Target, an HTH hxlR-type domain-containing protein from Actinomycetes: MHPRNGTSPTAPAGPVGDSATGAPEGSPGAFPGRPADEGACSVAPGCSVQEVVDRVAGKWSVCILVAAADGPIRFTELERAIAGISRRMLTLTLRNLERDGLLIRTVYPTMPPRVEYSLTPMARELHAALVTLTTWAERHRADVAVARQRYDTRSA

Starting design, a 64-residue minibinder: SNDSILDILIRIARALAENMRDAAEEIRRNGSSRRSRRIARKLTRFYRAVMELIEFLEEARRSQ

Structure prediction before any mutation:
């Protein structure tokens, strides 16, 4: 009896239903990693902080992690949940997150094909760390404010 | 190349926080669904927590 070994060699594959709406496979839509300038800003000295952040965690990256935290989610569901994101930016950010090991893209051989995105264990840990930091900050915000006020009044 | 680790962390944290704030604000402008509002609220909470961390790090830098 095989409980949940997940070793199905015929994992769902085939064409996608949702992720293909704005993101053809293989071509990241002019993603700049293909031409000669691929190494122009690989976290080397001299890159702006914003360029580094955009490489590691772009504007929409945490947003997508939050949207996927409740379970597997499809491209069109992400597009609706993250109002204002363009299809181009969603496609790019999903590819970057997958490349960085933060998302898993799963293709199911349904009719039509179904594609879902889910957090890796590493991404779930990152999301949990943000939740923990946030919870701590909110719980103790008033305490910090009072302590600072007492210090500033006594030091004045 | 002589930026302190603290200076680098502050700059990275600030850029991350601004990204989360900007995304949350754009979602609020463009979406009204319950899921969109929940995501924007979570991002705003994360942004505020990171900004509090930045203030702590800036105080530590001034104490040097």
């Amino acid at each position: 009896m095989h409980p949940r070994n997940g070793t199905s060699p015929t994992a769902p594959a085939g064409p996608v239903g949702d992720s293909a709406t704005g993101a053809p496979e293989g071509s990241p839509g002019a993603f700049p990693g293909r031409p000669a300038d691929e190494g122009a800003c690989s976290v080397a000295p001299g890159c702006s902080v914003q360029e580094v952040v955009d490489r590691v965690a772009g504007k929409w990256s945490v947003c997508i992690l939050v949207a996927a935290a409740d379970g597997p989610i499809r491209f069109t569901e992400l597009e609706r949940a993250i109002a204002g994101i363009s299809r181009r930016m969603l496609t790019l950010t999903l590819r970057n997150l997958e490349r960085d090991g933060l998302l898993i893209r799963t293709v199911y051989p349904t009719m039509p094909p179904r594609v879902e995105y889910s957090l890796t264990p590493m991404a779930r840990e990152l999301h949990a760390a943000l939740v923990t930091l946030t919870t701590w900050a909110e719980r103790h915000r008033a305490d910090v404010a009072v302590a600072r006020q007492r210090y500033d009044t006594r030091s004045a | 190349s002589n930026d302190s680790i603290l200076d680098i962390l502050i700059r990275i944290a600030r850029a991350l926080a601004e990204n989360m704030r900007d995304a949350a604000e754009e979602i609020r402008r463009n979406g009204s669904s319950r899921r969109s509002r929940r995501i924007a609220r979570k991002l705003t909470r994360f942004y505020r927590a990171v900004m509090e961390l930045i203030e702590f790090l800036e105080e530590a830098r001034r104490s040097q």

The site was mostly helical. The binder's first helix lay against target Lys59, Trp60, Val62 and the loop from Ile82 to Gly84. Its second helix crossed target Val66, Leu130 and Thr134, and formed salt bridges with target Asp70, Glu138, Arg141 and Arg148. All structures here were predicted, and every effect reflects a computed assessment of the interface rather than a measurement.

## Round 1: positions 15 and 52

The binder's first mutations were Ala15 to Asn and Glu52 to Phe. Ala15, on the first helix, had touched target Val53, while Glu52, on the second, had formed a salt bridge with target Arg141.

The pair was predicted to be strongly beneficial, and this design became the incumbent. Asn15 found no stable partner, but Phe52 settled against target Trp136, Ala137, Arg141 and Val144. Covering this largely nonpolar patch with a ring was probably worth more than the salt bridge, although neither mutation was tested alone.

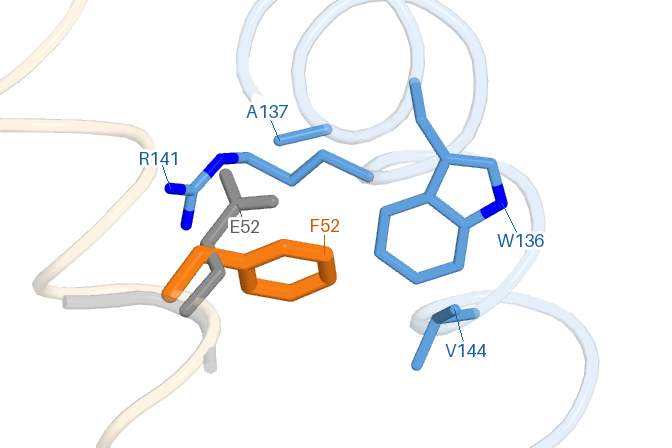
Binder Glu52 to Phe beside target Trp136, Ala137, Arg141 and Val144, with the old side chain gray, the new one orange and target residues blue. These views use one predicted model apiece and draw its polar contacts as dashes; the description keeps to bonds found in a majority of the models.

## Round 2: positions 43 and 52

Leu43 to Phe enlarged a binder residue resting on target Val62 and Cys63, and Phe52 to Trp enlarged the ring beside target Trp136.

This combination was predicted to be strongly deleterious. Both residues kept their partners and Phe43 added target Val66, but binder Ile39 lost Val66, and binder Glu55 lost its salt bridge to target Arg148. The extra bulk may have unseated the second helix.

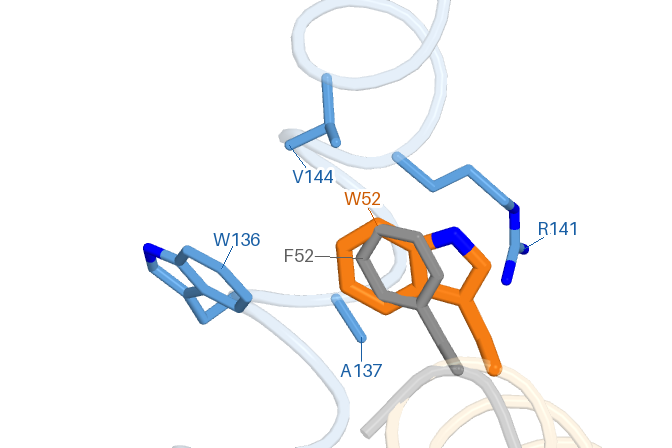
Binder Phe52 to Trp among target Trp136, Ala137, Arg141 and Val144.

## Round 3: positions 19 and 52

Binder Asn19 to Asp altered a contact with target Lys59, while Phe52 to Glu restored the original residue at the target's Trp136 patch.

The predicted effect was deleterious. Asp19 touched target Gly58 and Lys59, and Glu52 recovered the salt bridge to target Arg141 without the ring's packing. This supported the inference that the patch preferred a hydrophobic partner.

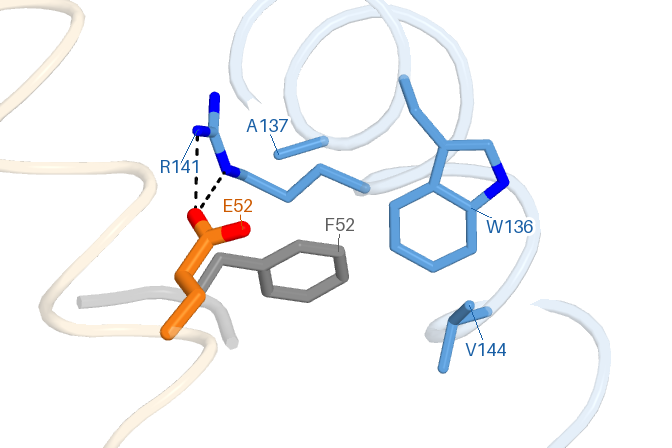
Binder Phe52 to Glu, with target Trp136, Ala137, Arg141 and Val144.

## Round 4: positions 19 and 23

On the binder's first helix, Asn19 to Thr and Ala23 to Ile replaced residues that touched target Lys59 and Trp60, respectively.

Together they were predicted to be strongly deleterious. Thr19 stayed on target Lys59 and Ile23 reached target Trp60 and Cys63, but binder Glu26 lost both Lys59 and Trp60. A branched side chain at position 23 may have wedged the helix away.

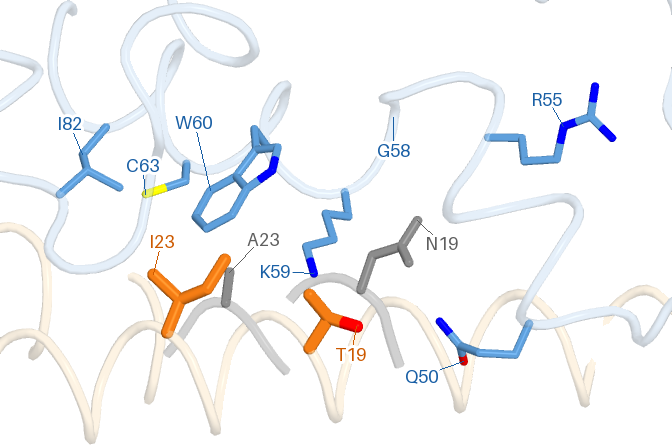
Binder Ala23 to Ile and Asn19 to Thr near target Lys59, Trp60 and Cys63.

## Round 5: positions 26 and 30

Next came Glu26 to Leu and Asn30 to Ser. Binder Glu26 had paired with target Lys59 and leaned on Trp60, and binder Asn30 had met target Ala83 and Gly84.

The mutations were predicted to be deleterious. Leu26 touched both former partners but could not form a salt bridge, and Ser30 retained only target Ala83. Lost charge pairing, reduced loop contact or both could have been responsible.

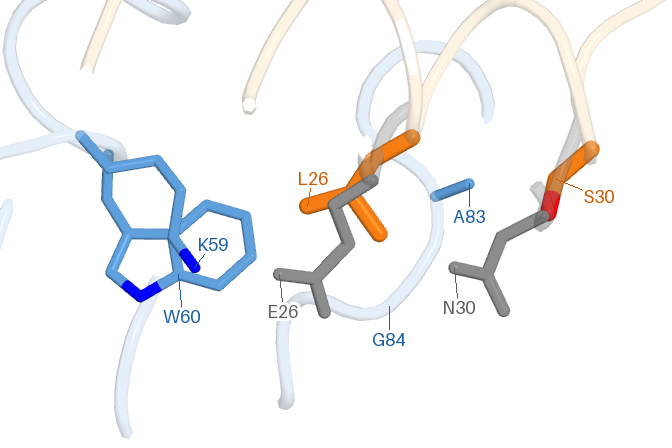
Binder Glu26 to Leu and Asn30 to Ser beside target Lys59, Trp60, Ala83 and Gly84.

## Round 6: positions 15 and 16

Asn15 to Ser changed a binder residue with no consistent contact, and Leu16 to Asn changed one that only grazed target Val62.

The prediction was neutral, so the incumbent stayed. Ser15 remained unengaged and Asn16 brushed target Ala57, suggesting that both positions lay at the margin of the interface.

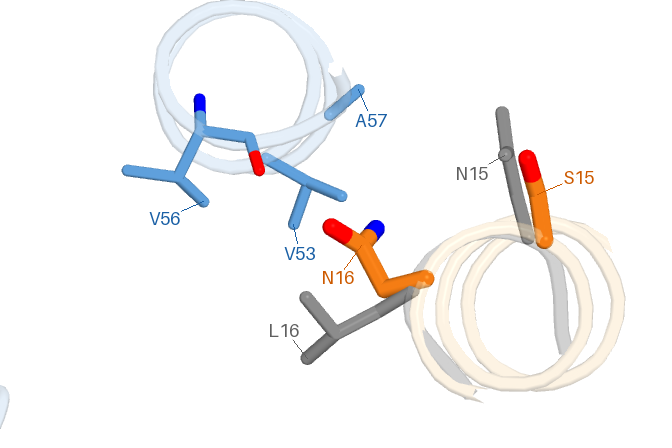
Binder Asn15 to Ser and Leu16 to Asn near target Val53, Val56 and Ala57, with the old binder overlaid on the new pose.

## Round 7: positions 15 and 45

Asn15 to Asp, at the same peripheral position, accompanied Arg45 to Tyr. Binder Arg45 had lain against target Thr134 and formed a salt bridge with Glu138.

This pairing was predicted to be deleterious. Asp15 had no lasting contact, while Tyr45 touched target Glu138 but not Thr134. Removing the positive charge opposite that glutamate seemed the likelier cause.

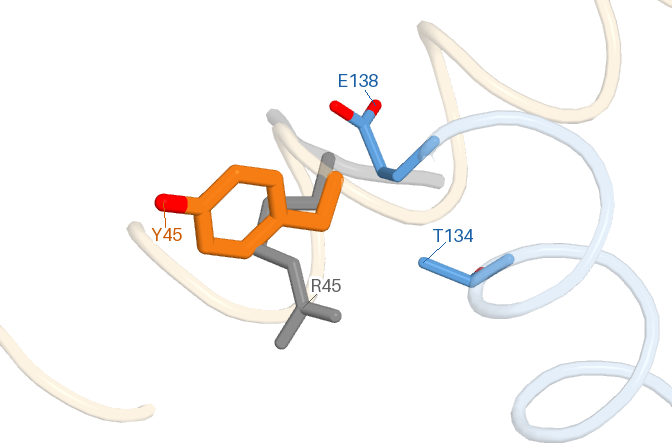
Binder Arg45 to Tyr opposite target Thr134 and Glu138.

## Round 8: positions 43 and 49

The binder's second helix received Leu43 to Lys and Ala49 to Gly. The leucine had covered target Val62 and Cys63, and the alanine target Leu133 and Thr134.

A strongly deleterious effect was predicted. The variant could not be placed reliably on the target, so contacts offered no explanation. Burying a charge and weakening a helix with glycine were both plausible costs.

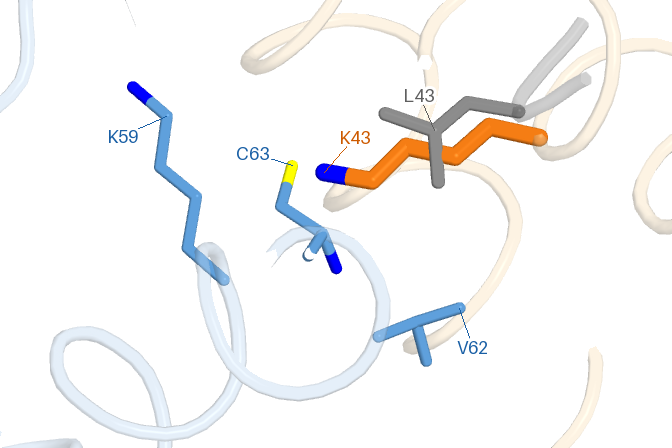
Binder Leu43 to Lys near target Lys59, Val62 and Cys63, with the variant overlaid on the incumbent's pose.

## Round 9: positions 15 and 49

Asn15 to Gln lengthened an unengaged binder side chain, and Ala49 to Leu enlarged the one facing target Leu133 and Thr134.

Relative to the incumbent, the change was predicted to be deleterious. Gln15 reached target Val53 and Leu49 kept alanine's partners, so the contacts did not explain the result. Leucine may have been too large for close helix packing.

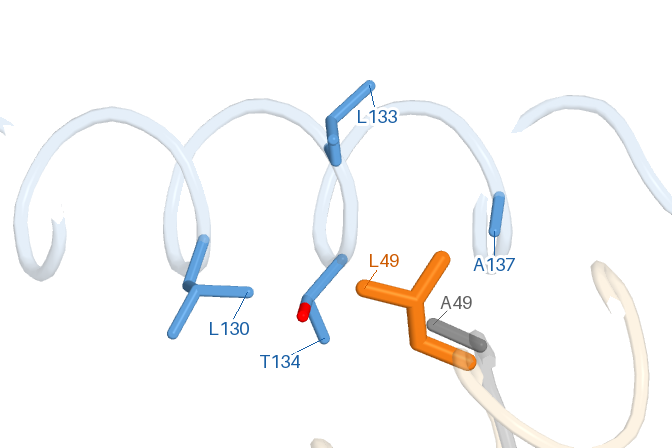
Binder Ala49 to Leu against target Leu130, Leu133, Thr134 and Ala137.

## Round 10: positions 53 and 56

Leu53 to Arg and Phe56 to Tyr lay toward the binder's C-terminus. Leu53 had skimmed target Leu133, and Phe56 had rested on target Trp136 and Val144.

These were predicted to be strongly deleterious. Arg53 made only glancing contact with target Trp136, and Tyr56 kept Val144 alone. Added polarity probably suited this hydrophobic surface poorly.

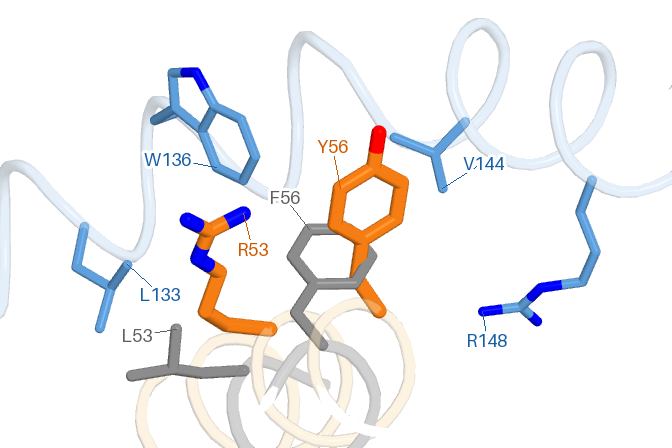
Binder Phe56 to Tyr and Leu53 to Arg near target Leu133, Trp136, Val144 and Arg148.

## Round 11: positions 38 and 49

Binder Arg38 to Tyr replaced the salt-bridge partner of target Asp70, while Ala49 to Asp put a charge beside target Leu133 and Thr134.

The predicted outcome was strongly deleterious. Tyr38 scarcely reached target Asp70. Asp49 gained a salt bridge to target Arg141, but left Leu133 and sat close to the target's negative Glu138. That repulsion and the lost Asp70 pairing may have outweighed the new bridge.

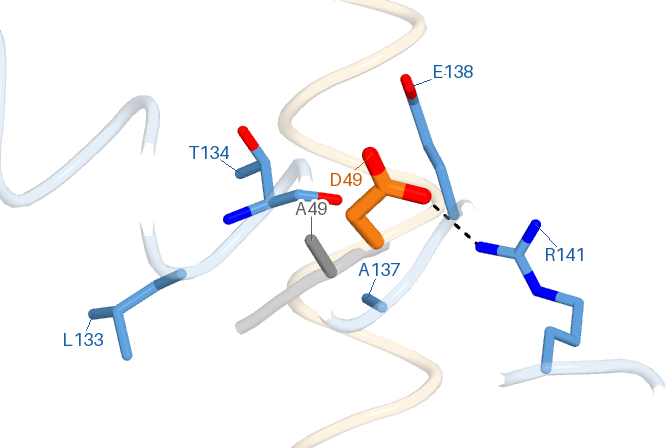
Binder Ala49 to Asp among target Leu133, Thr134, Glu138 and Arg141.

## Round 12: positions 19 and 36

Asn19 to Trp was combined with Ser36 to Gly. Binder Asn19 had touched target Lys59, and binder Ser36 had hydrogen-bonded to the backbone of target Ala81.

The net effect was predicted to be neutral, and neither mutation was kept. Trp19 spread over target Gly58, Lys59 and Val62, whereas Gly36 lost the hydrogen bond. A gain may have offset a loss, or both may have mattered little.

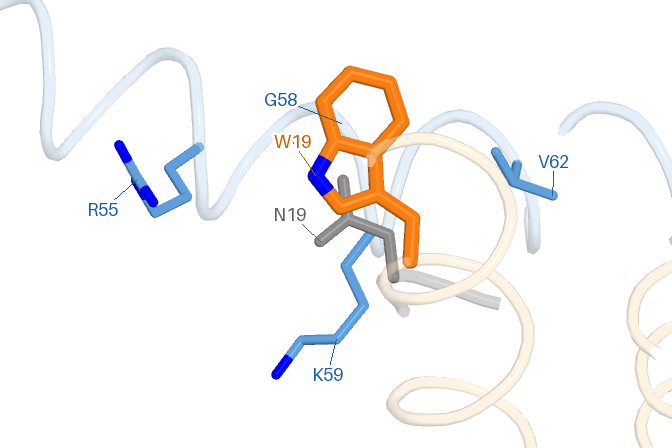
Binder Asn19 to Trp beside target Arg55, Gly58, Lys59 and Val62.

## Round 13: positions 20 and 52

Met20 to Leu changed a binder residue on target Val62, and Phe52 to Leu removed the ring from the target's Trp136 patch.

The two were predicted to be deleterious. Leu20 still met target Val62, but Leu52 held only target Ala137. Hydrophobicity alone appeared insufficient at position 52, where phenylalanine spanned a broader surface.

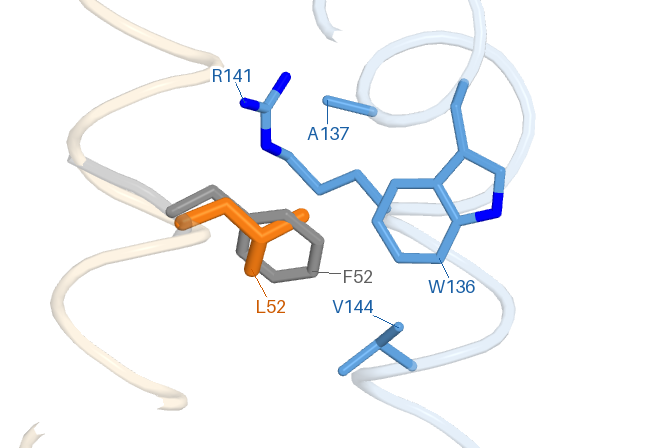
Binder Phe52 to Leu, with target Trp136, Ala137, Arg141 and Val144.

## Round 14: positions 22 and 26

Asp22 to Ser and Glu26 to Asp both faced target Lys59. Binder Asp22 had hardly reached it, while Glu26 had formed the salt bridge and also touched target Trp60.

Predicted to be neutral, the pair left the incumbent in place. Ser22 hydrogen-bonded to target Lys59, and Asp26 preserved both of glutamate's interactions. A shorter acid apparently sufficed, at least alongside Ser22.

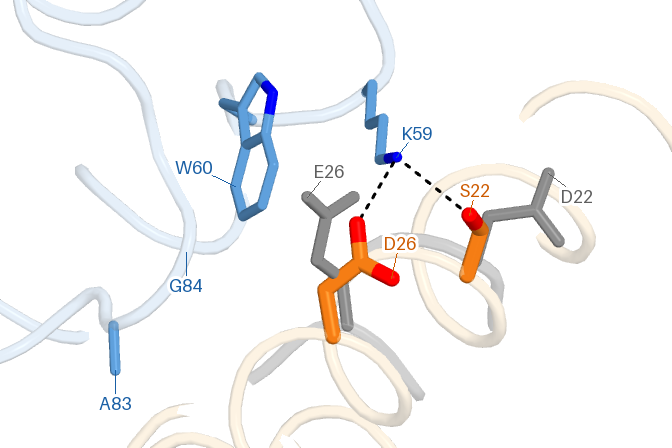
Binder Glu26 to Asp and Asp22 to Ser near target Lys59 and Trp60.

## Round 15: positions 46 and 49

Phe46 to Met came with Ala49 to Asn. Binder Phe46 had spanned target Val62, Val66, Leu130, Val131 and Thr134, next to Ala49 on target Leu133 and Thr134.

The combination was predicted to be strongly deleterious. Met46 retained only target Leu130 and Thr134. Asn49 hydrogen-bonded to target Arg141 and the Thr134 backbone, but such polar contacts probably could not replace the ring's packing across two target helices.

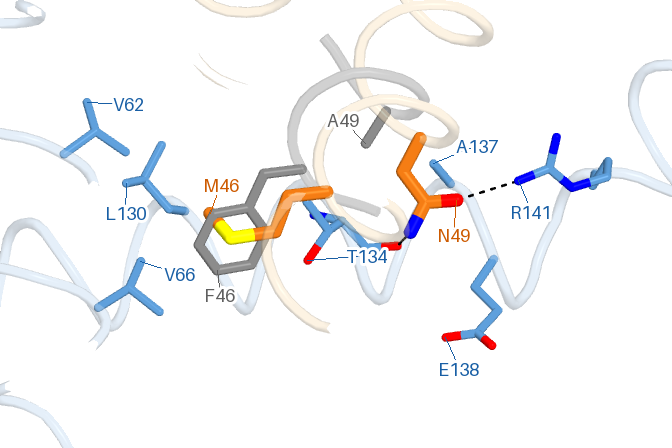
Binder Phe46 to Met and Ala49 to Asn among target Val62, Val66, Leu130, Thr134 and Arg141.

## Round 16: positions 12 and 23

Ile12 to Glu changed a binder residue with no persistent target contact, and Ala23 to Gly removed a methyl group from beside target Trp60.

The pair was predicted to be beneficial and was carried forward. Glu12 stayed unengaged, and Gly23 lightly touched target Lys59 and Cys63. Binder Met20, Asp22 and Ile27 gained packing against target Leu130, Lys59 and Cys63, respectively. Glycine may have let the helix sit closer, consistent with the earlier isoleucine result, though Glu12 could also have contributed.

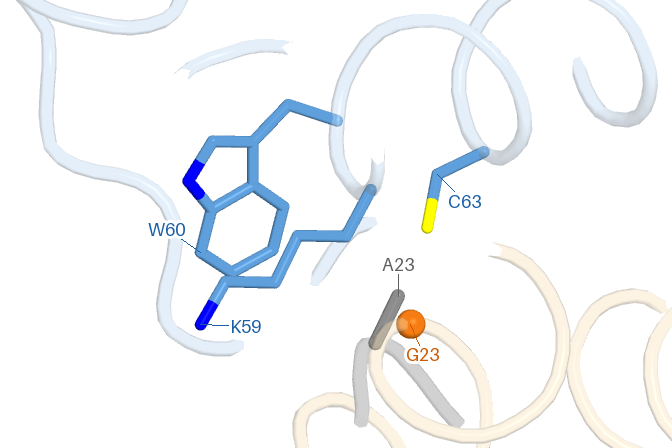
Binder Ala23 to Gly beside target Lys59, Trp60 and Cys63.

## The resulting design

The best design overall, from round 16: SNDSILDILIREARNLAENMRDGAEEIRRNGSSRRSRRIARKLTRFYRAVMFLIEFLEEARRSQ

It carried Ile12 to Glu, Ala15 to Asn, Ala23 to Gly and Glu52 to Phe. Together these were predicted to be strongly beneficial relative to the start, and the interface was modelled with confidence.

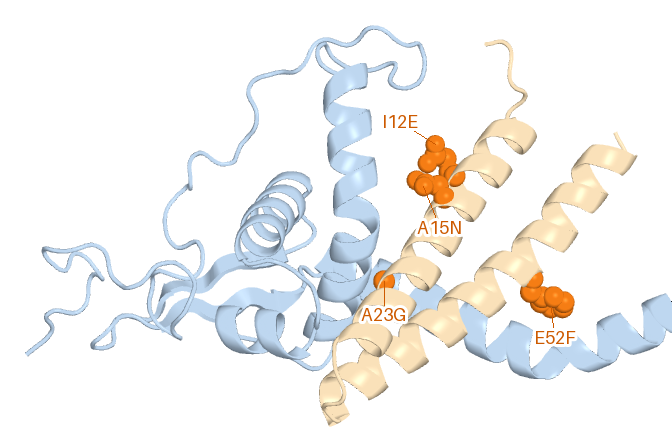
The whole final complex, with the target pale blue, the binder pale orange and side chains that differ from the start as orange spheres.

## What this target wanted

The predictions favored a hydrophobic face on the binder's second helix: Leu43 on target Val62 and Cys63, Phe46 between target Val66 and Leu130, a small Ala49 against target Leu133 and Thr134, and Phe52 and Phe56 over target Trp136 and Val144. Designs that added bulk or polarity to this face, or gave up a ring, fared worse. Because mutations came in pairs, each positional preference remained an inference.

Around that face, the favored designs kept complementary charges, with an acid at binder position 26 for target Lys59 and arginines at 38 and 45 for target Asp70 and Glu138. On the first helix, the predictions favored a very small residue at 23, while 15 and 16 appeared peripheral. They argued against large side chains at binder positions 23 and 49, charges at 43 and 49, and trading broad nonpolar packing for isolated polar bonds.